Interviewer: The target is a bacterial putative pterin-4-alpha-carbinolamine dehydratase: MSPLSFQELESELKQLNGWTIENGKLHRAYQFPSFVEAFGFMSSLALVSEALGHHPEWFNVYNRVTIDLTTHDAGGITSKDIEWARKANQLEQFP

The starting nanobody, numbered sequentially, is: QVQLQESGGGLVQAGGSLRLSCAASGRGFSDYDMGWFRQAPGKEREFVATIFRSGLIIYYTDSVKGRFTISRDNAKNTVYLQMNSLKPDDTAVYYCAAIREPEKWPLEESEVDYWGQGTQVTVSS

Computed backbone of the complex, before any changes:
């Protein structure tokens, strides 16, 4: 699987509200009203990650969650990272 | 076809902050990816930061990550570099760069289509 080109990434990012690319990884930071909501969001995405066979690099402090996505075997961002980000946005849309 | 003019350089004490601006004249600023490079005395010009035309893809060199923030305002044809927690090692001439067709990741000096004239940043200890 090959990394997406700059043009493909720009196109995909237009469809992924709230996501950016920082230093070669697909990036988003979330802030929730509480720890329970942050952890619940992460718990739901843990199930998504297992279903997709693709897992994020992420960090949680209290009500904040920071997510970075890359495909290590490909050396960049692939459609797997994009699909994960899309699923995250879908979950946010239906809290 | 784009002309770049940097401003905001100067002398600042270590730990201080500066904000560099790069005003672009000419047409099509929104079609360029923008970046900052710097050249310390006796060294080669090195990459500092870049921001793609959408504002959604950003890169920093490791030594400035967490301290510098690049941003752009396409309505004002301007790119900015906010430099916080400045160190003497940040002393350099800072150059604005415009790139129309990037081919490599991360960006290299050879991909730059237009350069500014540079602005001196001096960080005293």

Designer: All structures and binding changes here are a computational model's predictions, not measurements.

Interviewer: What does the first round, F52R/L56I in the binder's CDR2, do?

Designer: It is predicted to bind more weakly than the starting design, which remains the incumbent. Binder F52 rests against target F6, while arginine hardly reaches it. I56 keeps leucine's contact with target L13 and its backbone hydrogen bond to I21, so losing the aromatic pairing is a plausible cause.

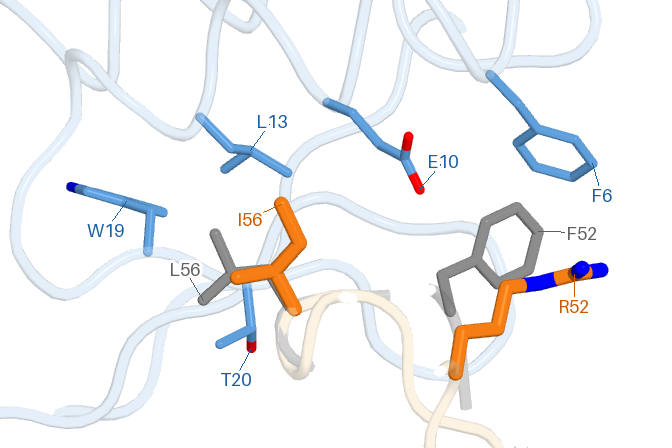
F52R/L56I near target F6, E10 and L13, with old side chains gray, new ones orange and target residues blue. Only one of the repeated predictions is pictured each time, with dashes for its possible hydrogen bonds; the text follows the consensus of the predictions, so the two can differ.

Interviewer: What about R53P in CDR2 with W105Y in CDR3?

Designer: Predicted binding is tighter, making this the incumbent. Tyrosine lies against target F6 as tryptophan does, and proline gives up only a glancing contact with target E10. Binder D33 also no longer sits near E10, perhaps easing repulsion between the two acids.

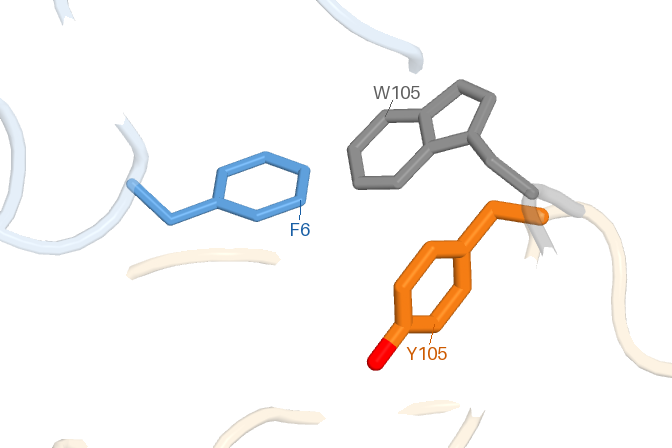
W105Y beside target F6, with the old binder overlaid on the new pose.

Interviewer: And I57P/I58V?

Designer: Much weaker binding is predicted, with no reliable pose. In the incumbent, I57 contacts target E10 and I21, while the backbone of I58 hydrogen-bonds to target I21 and N23. Proline may distort this strand-like pairing.

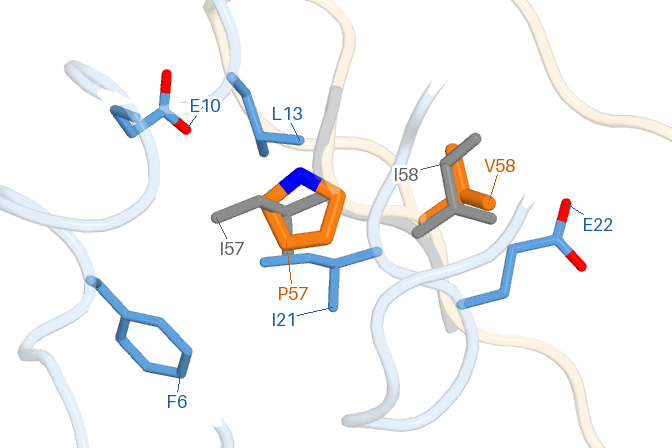
I57P/I58V placed on the earlier pose, near target E10, I21 and E22.

Interviewer: How do two aromatics, L56Y/I57F, fare?

Designer: They are predicted to bind more weakly. Y56 adds target K14 to its contacts and F57 adds F6 and L9, but binder Y105 loses F6. The larger ring at 57 may displace a useful contact.

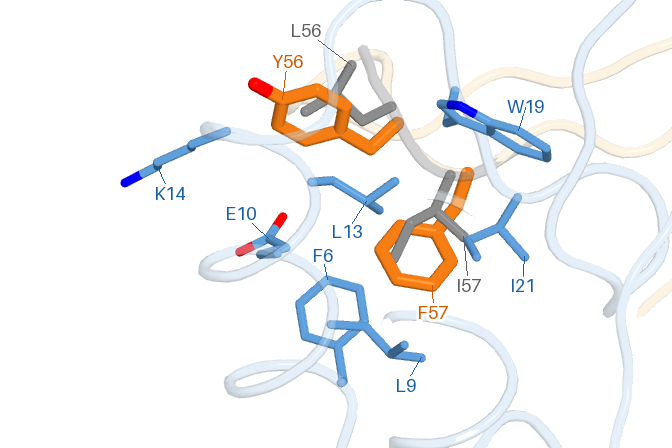
L56Y/I57F among target F6, L9, L13 and K14.

Interviewer: What happens with L56V/I58T?

Designer: The model expects far weaker binding and cannot place the binder confidently. Both positions pair with the target through backbone atoms, which these mutations retain, so the contacts leave the drop unexplained.

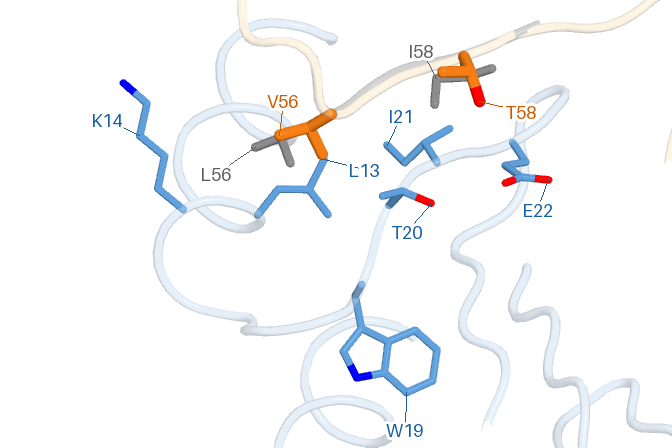
L56V/I58T placed on the earlier pose, near target L13, I21 and E22.

Interviewer: And L56G/Y59H, also in CDR2?

Designer: This too is predicted to bind much more weakly, without a dependable pose. Glycine removes the side chain that covers target L13 and may loosen the backbone, while histidine offers a smaller ring where Y59 meets target N23.

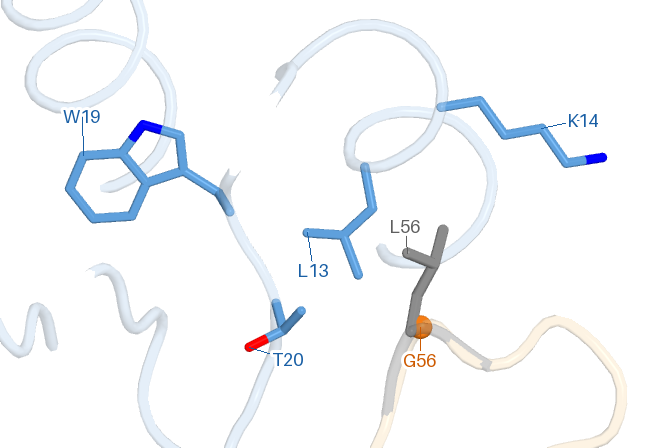
L56G placed on the earlier pose, near target L13 and W19.

Interviewer: What does L56Y/I58W give?

Designer: Far weaker predicted binding, and no settled pose. Y56 keeps its backbone bond to target I21 when paired with F57, so suspicion falls on the bulky tryptophan, or on the combination.

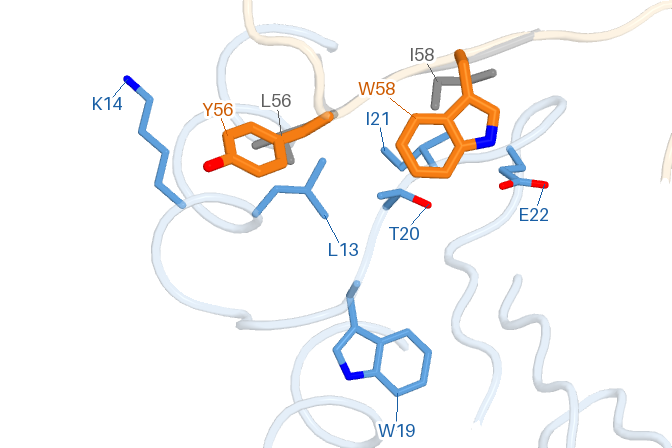
L56Y/I58W placed on the earlier pose, near target L13, I21 and E22.

Interviewer: How about D33I/I58R/K104E, one mutation in each CDR?

Designer: The trio is predicted to bind more tightly and becomes the incumbent. R58 keeps both backbone links and adds a salt bridge to target E22. Binder S54 gains a backbone hydrogen bond to target E10, and I57 regains L13. Positions 33 and 104 make no steady contact, so the charge pair is the likeliest explanation, though it isn't isolated.

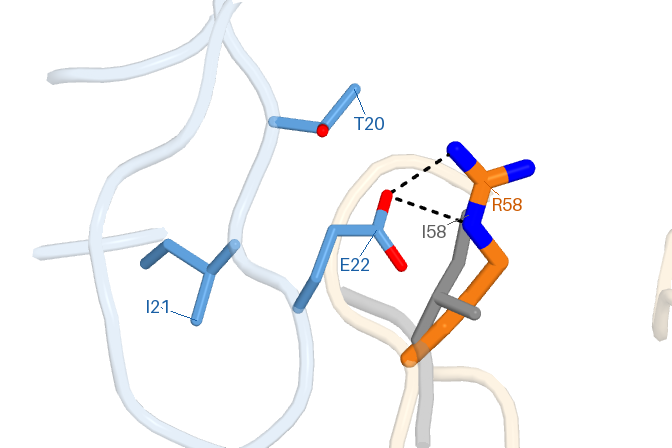
I58R beside target T20, I21 and E22.

Interviewer: What comes of F52V/I57L?

Designer: Predicted binding is much weaker, and the pose is uncertain. Valine replaces the ring against target F6. Leucine is isoleucine's size but branches differently, which may matter where I57 fits among target E10, L13 and I21.

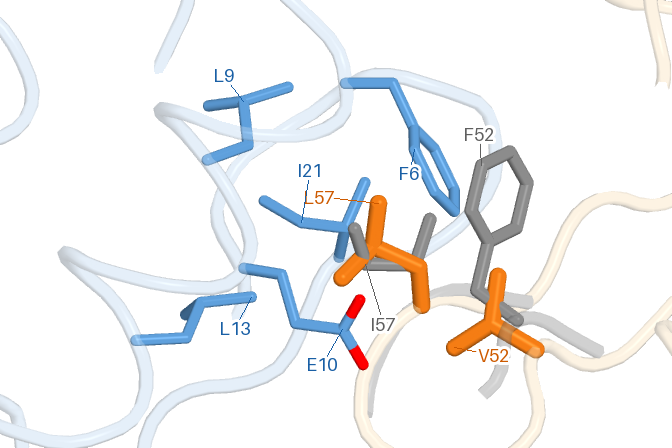
F52V/I57L near target F6, E10, L13 and I21.

Interviewer: And I57V/R58Y?

Designer: Again the model predicts far weaker binding and finds no convincing pose. Valine has one carbon fewer to offer target L13 and I21, and neutral tyrosine cannot form the salt bridge to E22. Either could contribute.

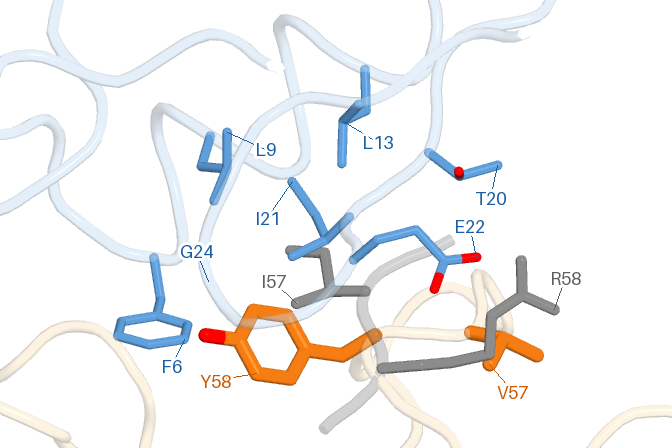
I57V/R58Y near target L13, I21 and E22.

Interviewer: What about I57F with P102I in CDR3?

Designer: They are predicted to bind much more weakly. F57 spreads onto target F6 and L9, but binder S54 loses its backbone bond to E10, and I102 makes no steady contact. Both variants carrying F57 lose ground, suggesting that fit matters more here than reach.

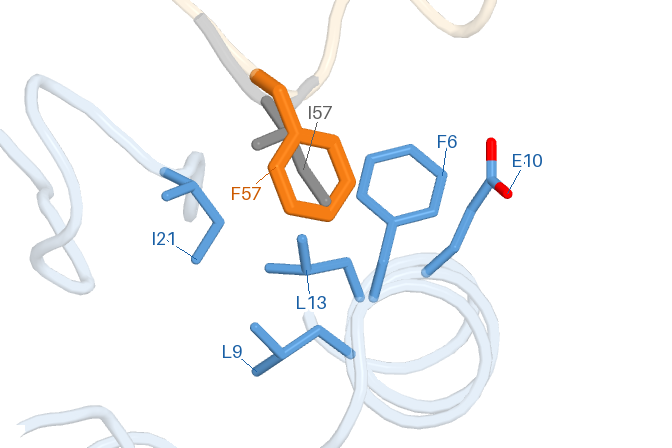
I57F among target F6, L9, E10, L13 and I21.

Interviewer: How does F52I/L56Q do?

Designer: Much weaker binding is expected. I52 contacts target F6 and E10, and Q56 adds hydrogen bonds to the backbone of target L13 and W19. However, binder S54 loses both bonds to E10, and I57 loses E10 too. The new polar contacts apparently don't compensate.

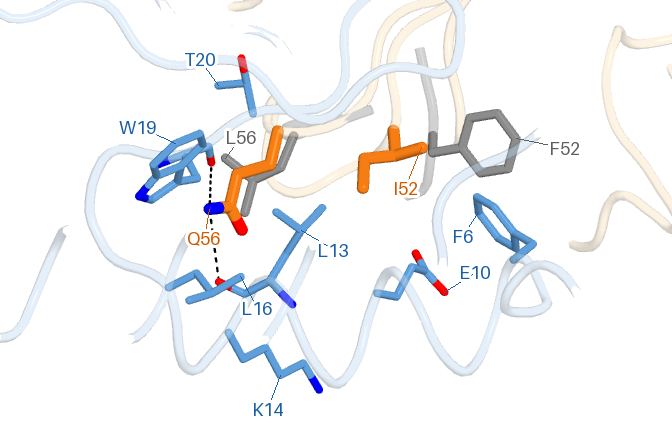
F52I/L56Q near target F6, E10, L13 and W19.

Interviewer: And L56P/Y59I/P102A?

Designer: The prediction is far weaker binding, with no trustworthy pose. Proline lacks a backbone NH and restricts the chain, which could disrupt position 56's pairing with target I21. The ring against target N23 and G24 also disappears.

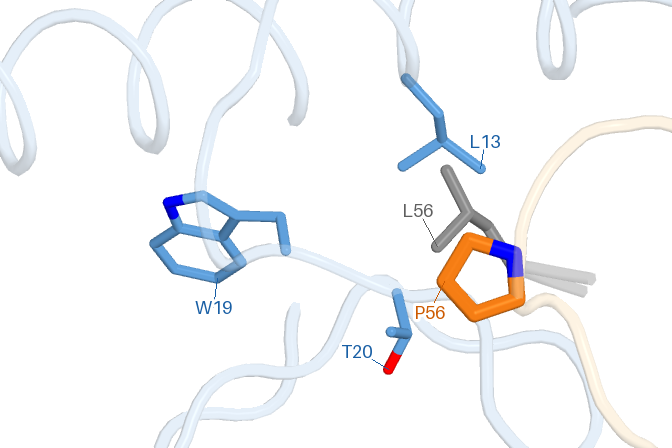
L56P placed on the earlier pose, near target L13, W19 and T20.

Interviewer: What does I99A/P102V do in CDR3?

Designer: It is predicted to bind more tightly and takes over as incumbent. Unlike proline, V102 lies against target F6. Binder Y105 now also reaches target I21 and G24, while Y59 lets go of G24. A99 makes no steady contact, but the two mutations may together let the loop settle closer.

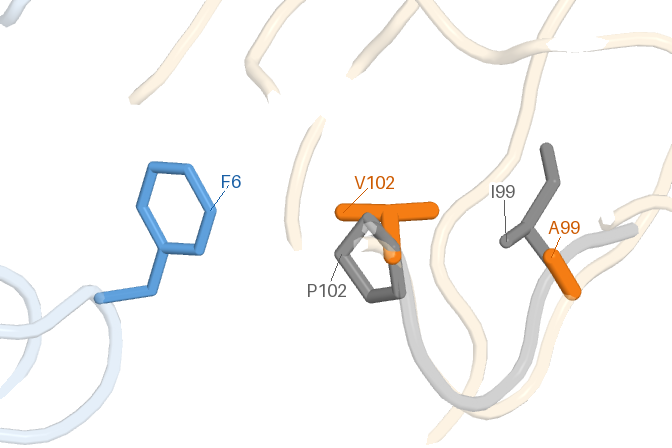
I99A/P102V with target F6.

Interviewer: And P106E/L107I, further along that loop?

Designer: Tighter binding is predicted, so both carry forward in the incumbent. Neither position holds a contact with the target, before or after, and binder I57 loses one with target L9. The contacts don't explain this gain.

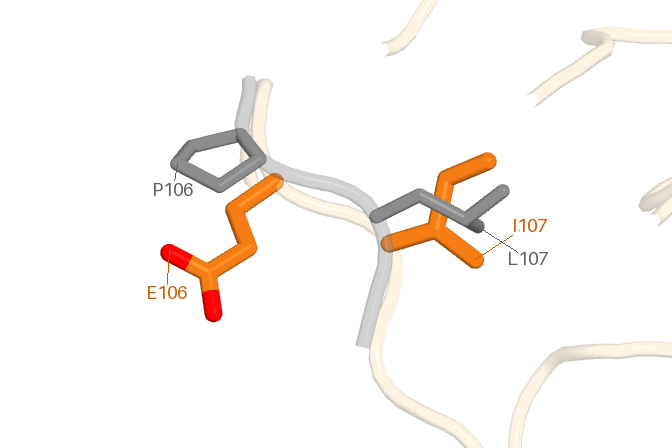
P106E/L107I, with no target residue close enough to draw.

Interviewer: What happens with F52Y/Y105L?

Designer: It is predicted to bind much more weakly. Y52 keeps target F6 and adds E10, but L105 reaches only F6, whereas tyrosine also spans I21 and G24. Binder V102 loses F6 as well. Leucine may be too small to bridge this patch.

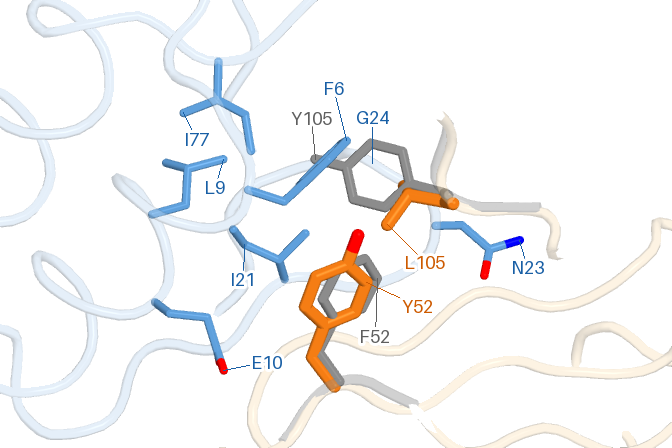
F52Y/Y105L near target F6, E10, I21 and G24.

Interviewer: How about E103F/Y105I?

Designer: Predicted binding is again far weaker. Position 103 only grazes target F6 with either side chain. I105 loses target I21 and G24, and binder V102 comes off F6. The same pattern with two different partner mutations points to the tyrosine ring.

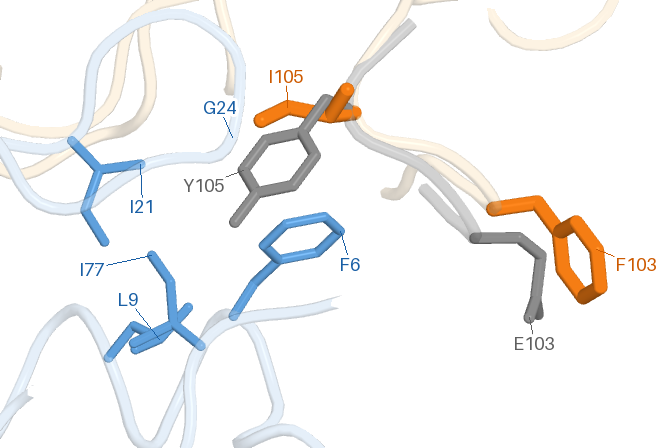
Y105I/E103F near target F6, I21 and G24.

Interviewer: And I57H/E104W?

Designer: The model expects much weaker binding. Histidine keeps target I21 but trades E10 and L13 for F6, and binder Y105 loses I21. W104, like the glutamate, only brushes F6. A polar ring at 57 probably suits this largely hydrophobic spot poorly.

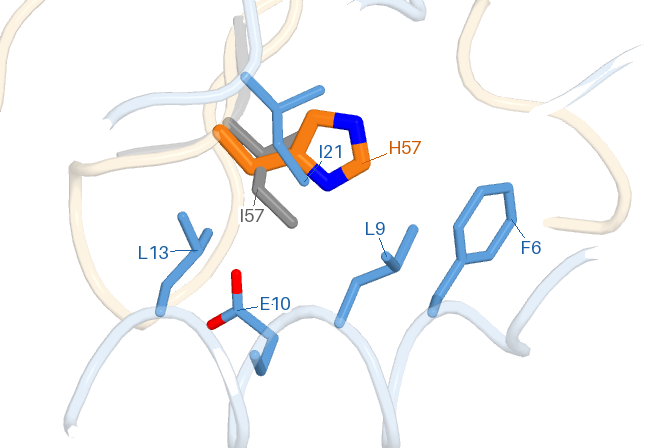
I57H among target F6, E10, L13 and I21.

Interviewer: What does R58N/V102N give?

Designer: Weaker predicted binding. N58 keeps the backbone pairing but replaces the salt bridge to target E22 with a hydrogen bond, and N102 scarcely meets target F6. Both contacts are diminished, and their shares can't be separated.

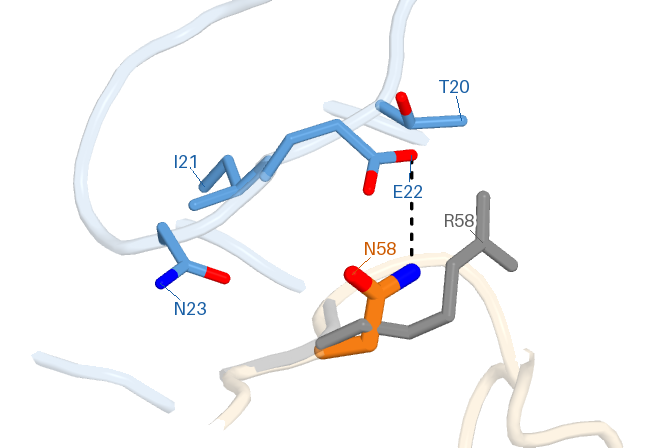
R58N beside target I21, E22 and N23.

Interviewer: Which design is best overall?

Designer: The one carrying D33I/R53P/I58R/I99A/P102V/K104E/W105Y/P106E/L107I. It has a confidently modelled interface and is predicted to bind far more tightly than the start: QVQLQESGGGLVQAGGSLRLSCAASGRGFSDYIMGWFRQAPGKEREFVATIFPSGLIRYYTDSVKGRFTISRDNAKNTVYLQMNSLKPDDTAVYYCAAAREVEEYEIEESEVDYWGQGTQVTVSS

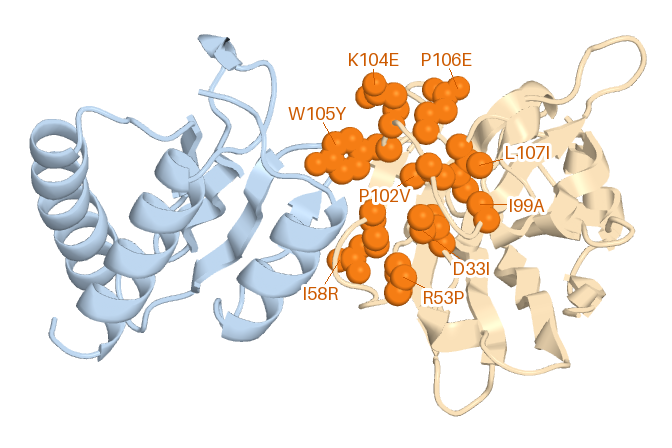
The final complex, target pale blue and binder pale orange, with side chains that differ from the start as orange spheres.

Interviewer: What does this target want from a binder?

Designer: The predictions favor a CDR2 whose backbone, at 56 and 58, pairs with target I21 and N23. Around it, they favor leucine at 56 against target L13, isoleucine at 57 among E10, L13 and I21, serine at 54 bonding to E10, and arginine at 58 opposite E22. Binder Y59 and framework Y60 and K65 meet target N23. Target F6 is best covered by hydrophobic side chains: binder F52, V102 and Y105, whose ring also spans I21 and G24.

They disfavor proline or glycine in the paired segment, reshaping I57, uncharged replacements for R58, and giving up the rings at 52 and 105. Since mutations always come in groups, these preferences are inferences, and extra contacts alone don't ensure tighter predicted binding.